Designing an Antibody Fv Against Ribosomal Protein bS6

The surface covered by this antibody is a stretch of β-strands and an adjoining loop, where arginines and lysines lie among aromatic and aliphatic side chains. It belongs to bS6, a protein of the small ribosomal subunit, here from Actinomycetota. All structures and outcomes described are computed by a model, not measured.

Target: MTKGGDAVLRQYELMTIHRPELTEGEYQQKVSELSEFLANQGAVNHETDSWGKRRLAYKIDHVSEGYYTVSRFESAPAAVDALRRVLSLADDVLRHKVVRPES

Starting Fv: VH: QVQLVQSGAEVKKPGASVKVSCKASGYTGGLLNIHWVRQAPGQRLEWMGWISDLDDVTKYSQKFQGRVTITRDTSASTAYMELSSLRSEDTAVYYCAGLLIAPDAPLALAYWGQGTLVTVSS VL: DIQMTQSPSTLSASVGDRVTITCRASQSISNHLAWYQQKPGKAPKLLIYDASSLQSGVPSRFSGSGSGTEFTLTISSLQPDDFATYYCQQDYDDYYTFGQGTKVEIK

Co-folded model of the target and the binder:
């Protein structure tokens, strides 16, 4: 553990599932907003893979489809904490999951 | 390539419980939902239930509801199936199967463990 | 619960034959159907998903069709490697119910 904390970046992977009622344009705007949020939190090497609207493996909140997005980035843990809070409050996010990928 | 490796064969007495493990490896950038499917000798495949990698939601076949518990240990990349109150009719090969949620992956059980024979006898 | 019924239960065929296996659902499942092949002592192998999509590495002699309540697996020219048991499986209602299987035997 590094004293001072700011220099230690960790690799994270985020999956989000957005509500299917969004139009494609609305969804892409939400993805752009997420990317901007992460950059403002100091995340680097951010890559986003939008899978589009897909069938869910099970129903969530009575819907059977959703927009899948996978983001990979490097950040301090504090940025991930802020991210989780924002996503938990977003009405158009059905689910999100942040993991540290195994290397 | 996703690989699923199961724990070894077990012999149990009626009334006991069994817990079979399924260790997953070889996938990146996705979610791997684990299903459990059994097959008694000479019989059809029976789906038992599954656990979501996304949020740990489980679904169980009505036949096994109340006797089966599916769990996972994220730090070990391992899912478990525990079946309680065993009877001789529970003698079967138990498979874990993986549904990978990823751009090029089918929404179907594309990856299978090697199977675990559970024998229930007095 | 959604019931999946396969026909026939057993089918005898020769190498080169066109083989057709039917799967019926007790209610509409849209295209949420997969087909699996299983040989004795082995785990099942995915062949077809979403009713008609061919899984990677599966020979093109296998094809799937159907939607709603009636589905068909076709092997256009049966090969020696294709003698096995075939299962359909639905995933429409979050419960992944299998059919009872169809055994394809050498004539």
């Amino acid at each position: 553990m590094t004293k001072g904390g700011d220099a230690v970046l960790r690799q994270y992977e985020l999956m989000t599932i957005h509500r299917p009622e969004l139009t494609e344009g609305e969804y892409q705007q939400k993805v752009s907003e997420l990317s901007e949020f992460l950059a403002n939190q100091g995340a680097v090497n951010h890559e986003t893979d939008s899978w589009g609207k897909r069938r869910l493996a099970y129903k969530i909140d009575h819907v059977s489809e959703g927009y899948y997005t996978v983001s990979r980035f490097e950040s301090a843990p504090a940025a991930v904490d802020a991210l989780r809070r924002v996503l938990s409050l977003a009405d158009d996010v059905l689910r999100h999951k942040v993991v540290r990928p195994e290397s | 390539q996703v690989q699923l490796v199961q724990s070894g064969a077990e012999v149990k007495k009626p009334g006991a419980s069994v817990k079979v493990s399924c260790k997953a490896s070889g996938y990146t950038g996705g979610l791997l939902n684990i299903h459990w499917v059994r097959q008694a000798p000479g019989q059809r495949l029976e789906w038992m239930g599954w656990i979501s990698d996304l949020d740990d939601v489980t679904k169980y076949s009505q036949k096994f509801q109340g006797r089966v518990t599916i769990t996972r240990d994220t730090s070990a990349s391992t899912a478990y199936m525990e079946l309680s109150s065993l009877r001789s009719e529970d003698t079967a090969v138990y498979y874990c199967a993986g549904l990978l949620i990823a751009p090029d992956a089918p929404l179907a059980l594309a990856y299978w463990g090697q199977g675990t024979l559970v024998t229930v006898s007095s | 619960d959604i019931q999946m019924t396969q026909s026939p239960s057993t089918l005898s065929a020769s190498v080169g034959d066109r083989v057709t296996i039917t799967c019926r659902a007790s209610q509409s499942i849209s295209n949420h159907l997969a087909w699996y092949q299983q040989k004795p002592g082995k785990a099942p192998k995915l062949l077809i998903y979403d009713a008609s999509s061919l899984q990677s590495g599966v020979p093109s002699r296998f094809s799937g069709s159907g939607s709603g309540t009636e589905f068909t697996l076709t092997i256009s020219s049966l090969q020696p490697d294709d003698f096995a048991t075939y299962y359909c499986q639905q995933d429409y209602d979050d419960y992944y119910t299998f059919g009872q299987g169809t055994k394809v035997e050498i004539k």

The prefixes H: and L: mark the binder's heavy and light chains, each numbered sequentially; unprefixed residues belong to the target. In the starting model, CDR-H2 meets Y58, R95 and K97, CDR-H3 reaches from W51 to Y68, and the light chain gathers around R55 and the loop from A57 to K59. Each mutant is built on the reference, the best design so far, and compared with it.

The first mutant is H:D55→R/H:I101→L. In CDR-H2, H:D55 forms a salt bridge with R95 and a hydrogen bond to Y58; in CDR-H3, H:I101 rests against A57 and Y68. Predicted affinity for the target worsens sharply, and the model cannot place the mutant reliably. Setting an arginine against R95 is the likelier cause, though the two mutations are not separated.

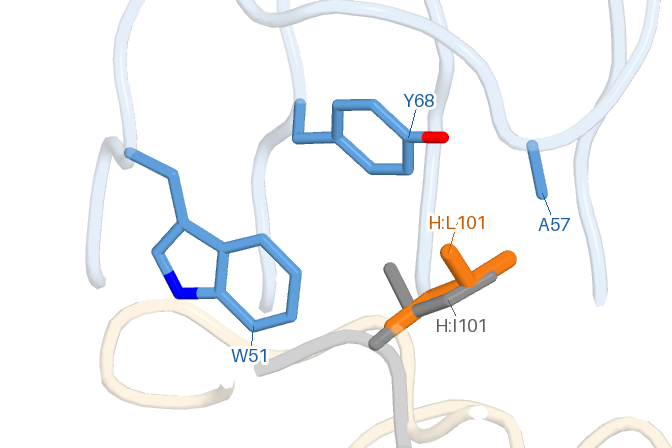
H:I101→L near W51, A57 and Y68, with the mutant laid onto the earlier pose; in close-ups the old side chain is gray, the new one orange and the target blue. Each close-up shows one of several predicted models, with close polar atoms joined by dashes; the text counts only contacts that most of the models share.

H:W50→Y/H:L54→Y changes CDR-H2 residues that lie against Y58 and against R95 and K97, respectively. Modelled binding deteriorates greatly versus the reference. No dependable pose remains to show whether the smaller ring at H:50 or the bulky, polar one at H:54 is responsible.

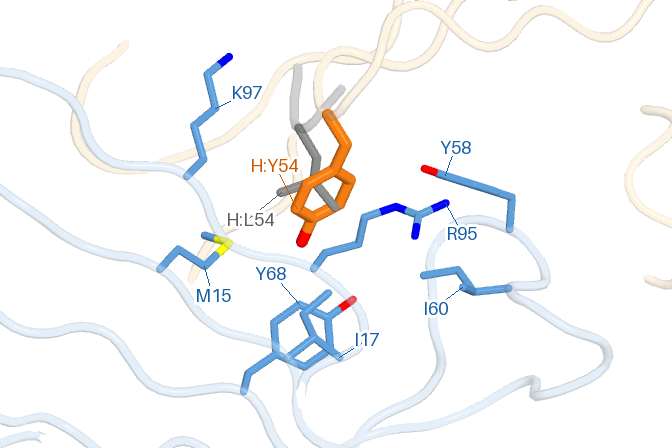
H:L54→Y with M15, I17, Y58, R95 and K97.

H:L54→F replaces only the leucine touching R95 and K97. One would expect this mutant to bind about as tightly as the reference. The ring keeps those neighbours and adds M15, I17 and H96, while H:S52 loses its hydrogen bond to Y58. The site evidently accommodates a larger nonpolar group, but gain and loss may cancel.

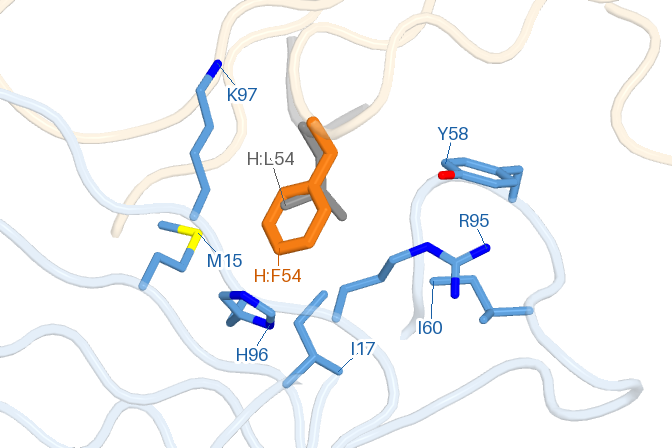
H:L54→F with M15, I17, R95, H96 and K97.

L:D50→S removes a CDR-L2 salt bridge to R55. Predicted affinity is maintained. The serine makes no lasting contact, but the H:L107 backbone gains a hydrogen bond to R55. With L:D91 and L:H32 also serving that arginine, this bridge appears dispensable.

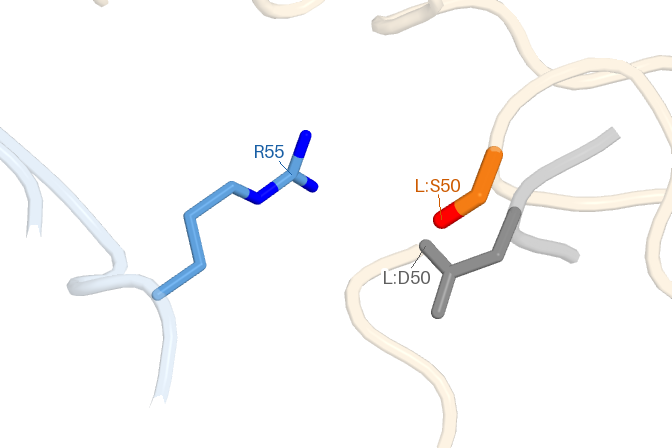
L:D50→S beside R55.

H:P103→R/H:L107→G alters CDR-H3, where the proline touches W51 and hydrogen-bonds to R54 through its backbone, and the leucine lies against R55. Computed binding holds steady. The arginine stays on W51 and pairs with E13, but approaches the like-charged R72; the glycine only grazes R55. Elsewhere, new contacts with E13, M15 and A57 come as H:S52 leaves Y58 and H:D53 loses its bridge to K97, suggesting an even trade.

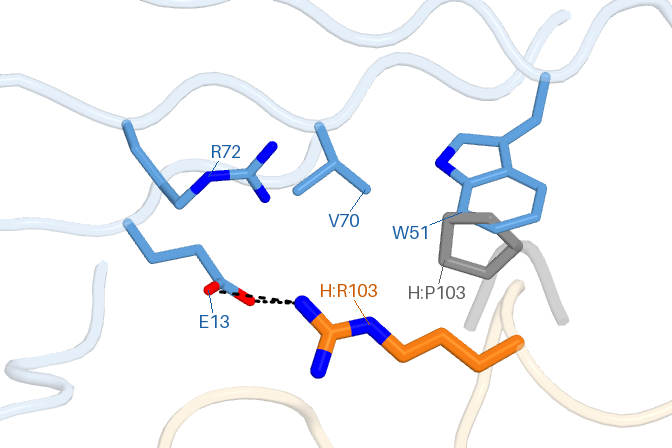
H:P103→R with E13, W51, V70 and R72, the old binder laid onto the new pose.

In H:L31→V/L:D94→N, the CDR-H1 leucine touches M15 and K97, while the CDR-L3 aspartate lies on Y58 and hydrogen-bonds to the K59 backbone. The mutant is expected to bind about as well as the reference. Valine reaches only M15, and asparagine leaves Y58 but keeps the hydrogen bond. That bond apparently needs only a suitable polar group, which an amide can supply.

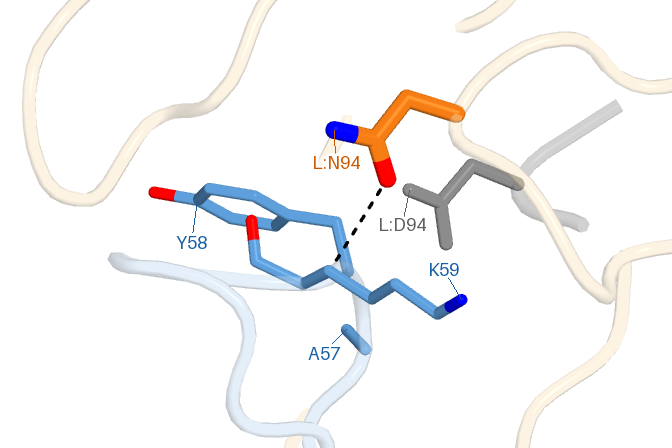
L:D94→N with A57, Y58 and K59.

H:G29→K/H:A102→M enlarges a CDR-H1 glycine that brushes E13, W51 and R72, and a CDR-H3 alanine that brushes W51. Predicted affinity is essentially unchanged. Methionine settles on W51 and forms a backbone hydrogen bond to R54, while lysine lands near R72. Repulsion may offset the added packing, or neither may matter much.

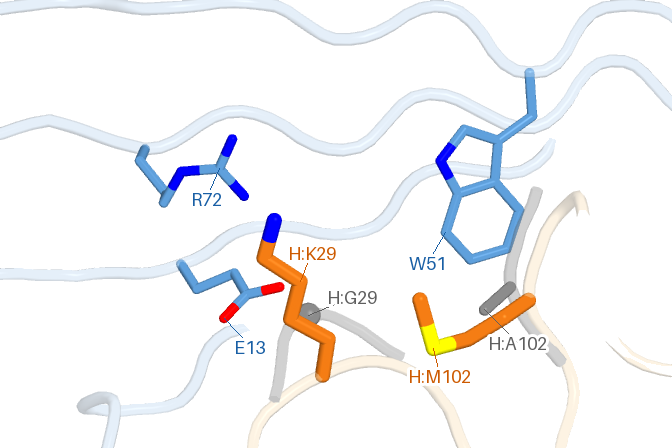
H:G29→K/H:A102→M with E13, W51 and R72.

H:I101→F puts a ring in place of the isoleucine against A57 and Y68. Modelled binding stays level with the reference. Phenylalanine keeps both contacts and adds L56, and the H:G29 backbone gains a hydrogen bond to E13. There seems to be room here, but little reward for filling it.

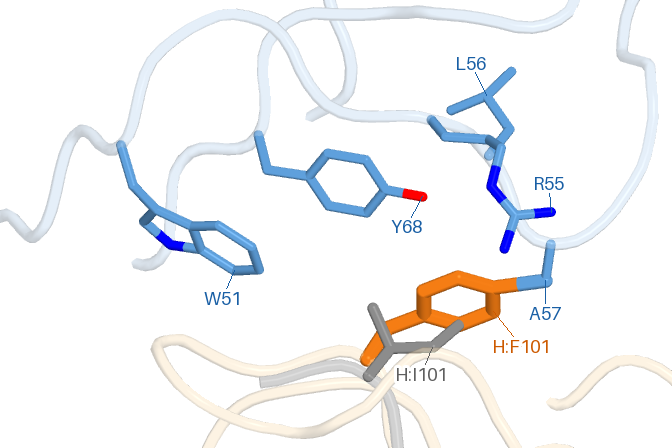
H:I101→F with W51, R55, L56, A57 and Y68.

H:L54→G/L:D50→N changes the leucine on R95 and K97 and the aspartate paired with R55. One would expect this mutant to bind far more weakly, and its pose is uncertain. Since L:D50 could give way to serine, suspicion falls on the glycine, which removes a nonpolar side chain and may loosen CDR-H2.

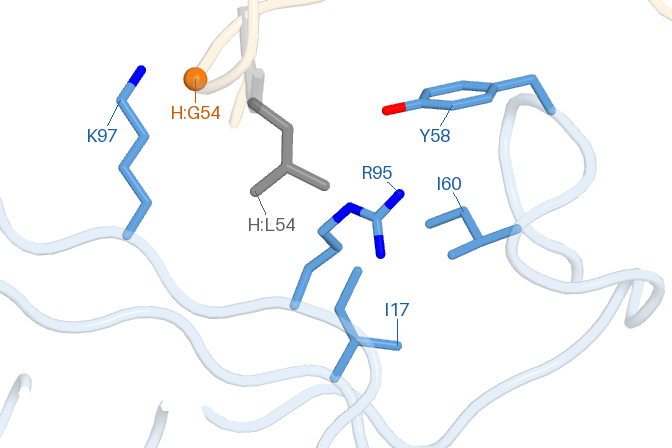
H:L54→G with I17, Y58, I60, R95 and K97, the mutant laid onto the earlier pose.

L:Y96→V replaces a CDR-L3 tyrosine that hydrogen-bonds to the A57 backbone. Affinity is predicted to stay about the same. Valine makes no steady contact, H:S52 leaves Y58 and H:L31 leaves K97, while H:L107 gains a backbone hydrogen bond to R55. The contacts do not readily explain why these losses cost so little.

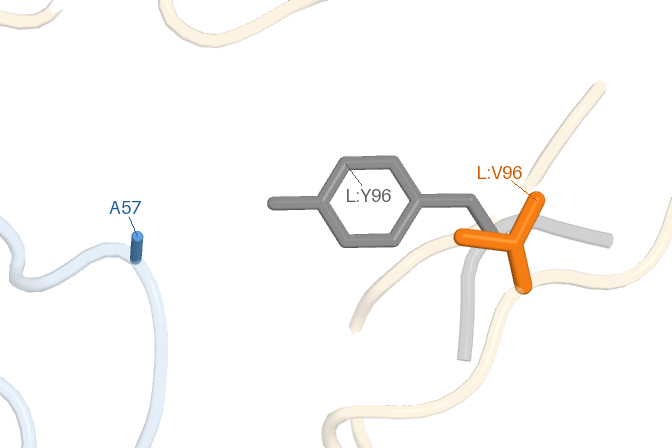
L:Y96→V beside A57.

L:D94→K reverses the charge of the residue that meets Y58 and the K59 backbone. Computed binding deteriorates versus the reference, and the model finds no convincing pose. Unlike aspartate or asparagine, a lysine side chain cannot accept a hydrogen bond, and its charge probably suits the neighbourhood of R55 and K59 poorly.

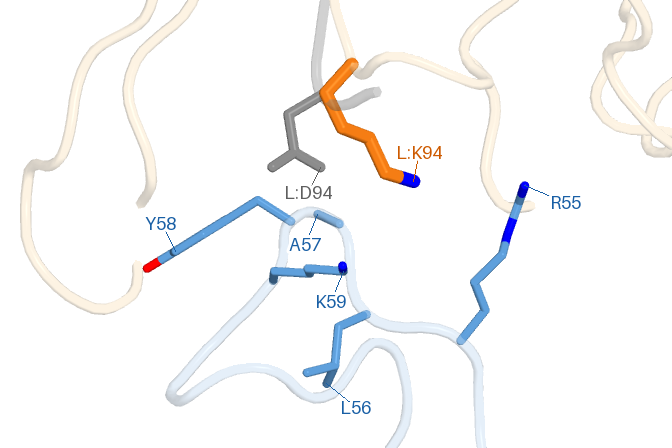
L:D94→K with the target segment from R55 to K59.

H:L54→D/L:D50→G again changes the leucine against R95 and K97 and the acidic partner of R55. The mutant is expected to bind much more weakly, with no trustworthy pose. An acid might seem ideal between basic residues, but their long stems are nonpolar, and H:D53 and H:D55 already pair with their charges. Lost packing at H:54 is a plausible cause, although the light-chain glycine may contribute.

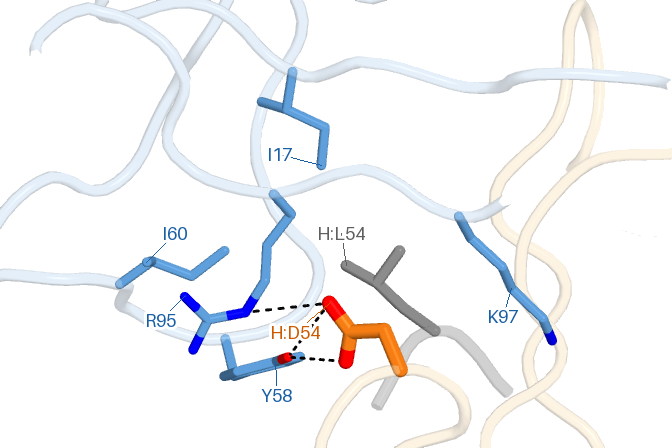
H:L54→D with I17, Y58, I60, R95 and K97.

H:A102→V enlarges the alanine that skims W51. Predicted affinity is maintained. Valine now rests on the tryptophan, as methionine did, so extra nonpolar contact from this position seems to add little.

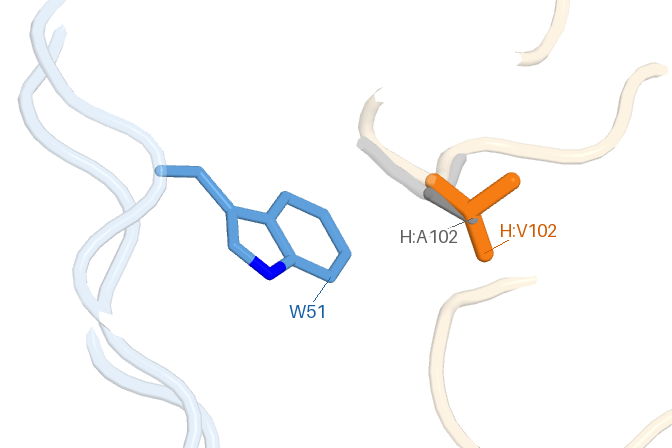
H:A102→V beside W51.

H:V57→T changes a CDR-H2 residue with no persistent target contact. Modelled binding improves over the reference. Threonine touches Y58, while H:L31 slips off K97. The two side chains have nearly the same shape, so the hydroxyl may help the loop settle around Y58, though no new hydrogen bond to the target appears. This mutant becomes the reference, and H:T57 is carried forward.

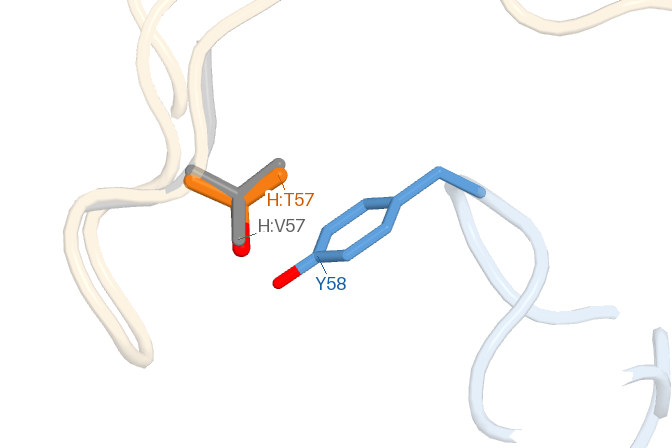
H:V57→T beside Y58.

H:G30→P stiffens CDR-H1 at a glycine in glancing contact with W51. One would expect binding about as tight as that of the reference. Proline lies against M15 and W51, and H:I101 trades A57 for W51. The packing seems to be redistributed more than strengthened.

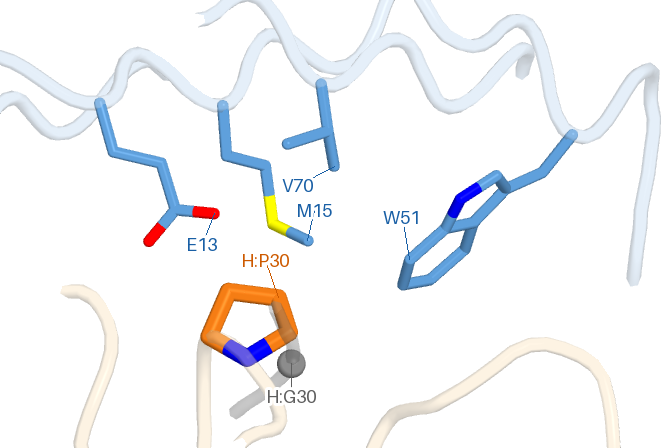
H:G30→P with E13, M15, W51 and V70.

L:D50→Y/L:D94→Y replaces the aspartates that meet R55 and the Y58–K59 segment, respectively. Predicted affinity worsens. L:Y50 finds no stable partner, while L:Y94 lies across R55, A57 and Y58 and hydrogen-bonds to R55. Other contacts form with R55 and A57, but the L:D50 bridge, the bond to K59 and the H:S52 bond to Y58 are lost, along with some CDR-H3 packing. Added bulk may displace better-fitting interactions, though neither tyrosine can be blamed alone.

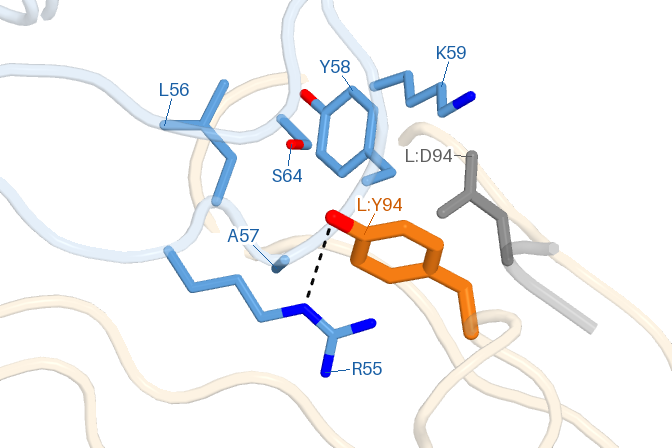
L:D94→Y with the segment from R55 to K59, and S64.

L:D91→R reverses the charge of a CDR-L3 residue bridged to R55. Computed binding deteriorates steeply versus the reference, and the pose becomes unreliable. A long cationic side chain probably repels and crowds R55 where the light chain would otherwise hold it.

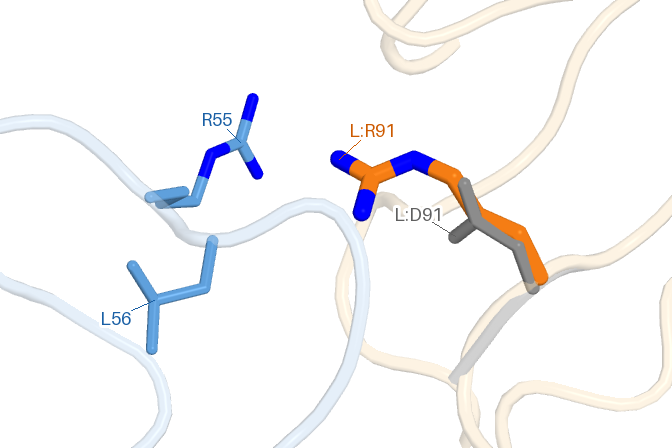
L:D91→R with R55 and L56.

H:P103→R/L:D91→N changes the proline beside W51 and R54 and the aspartate bridged to R55. This mutant is expected to bind more tightly than the reference. H:R103 keeps the proline's contacts, forms a salt bridge with D49 and hydrogen-bonds to the S50 backbone; H:I101 also reaches W51. L:N91 hydrogen-bonds to R55 through both side chain and backbone, suggesting that a neutral partner suffices. The same arginine, alongside H:L107→G, faced E13 and R72 without benefit, so its setting appears to matter, and neither mutation earns the credit alone. Both are kept.

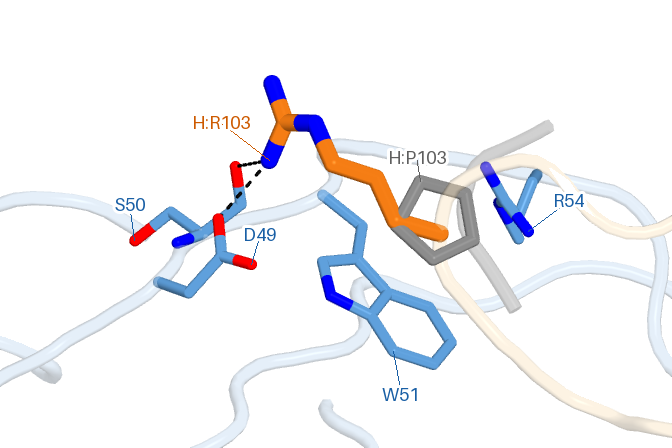
H:P103→R with D49, S50, W51 and R54.

The best design overall is therefore H:V57→T/H:P103→R/L:D91→N. Its modelled interface is confident, and it is predicted to bind far better than the starting Fv.

Final Fv: VH: QVQLVQSGAEVKKPGASVKVSCKASGYTGGLLNIHWVRQAPGQRLEWMGWISDLDDTTKYSQKFQGRVTITRDTSASTAYMELSSLRSEDTAVYYCAGLLIARDAPLALAYWGQGTLVTVSS VL: DIQMTQSPSTLSASVGDRVTITCRASQSISNHLAWYQQKPGKAPKLLIYDASSLQSGVPSRFSGSGSGTEFTLTISSLQPDDFATYYCQQNYDDYYTFGQGTKVEIK

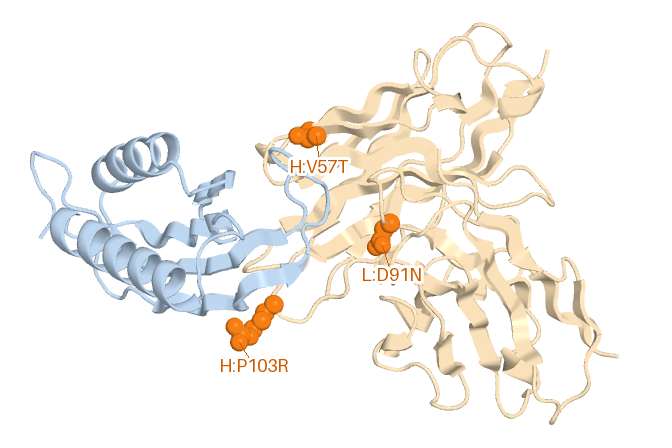
The final complex, with the target pale blue, the binder pale orange and the side chains that differ from the start as orange spheres.

The predictions favor a binder that surrounds Y58 and supplies acidic or neutral polar partners to the basic residues nearby. In CDR-H2, H:W50, H:S52 and H:T57 gather around Y58, with threonine preferred to valine at H:57. The acids H:D53 and H:D55 pair with K97 and R95, and between them H:54 appears to need a substantial nonpolar side chain, leucine or phenylalanine.

In the light chain, the models favor a short hydrogen-bonding residue, aspartate or asparagine, at L:91 facing R55 and at L:94 facing the K59 backbone. The L:D50 salt bridge and the L:Y96 hydrogen bond each look dispensable. In CDR-H3, a hydrophobic H:101 covers A57 and Y68, and arginine at H:103 is favored in the design where it reaches D49 and is accompanied by L:N91.

The clearest thing to avoid is positive charge at L:91 or L:94, and probably at H:55. Glycine, aspartate and tyrosine at H:54 are also suspect, though each was tested only with a second mutation. Simply enlarging nonpolar side chains at H:30, H:54, H:101 or H:102 adds contacts without a predicted gain in affinity.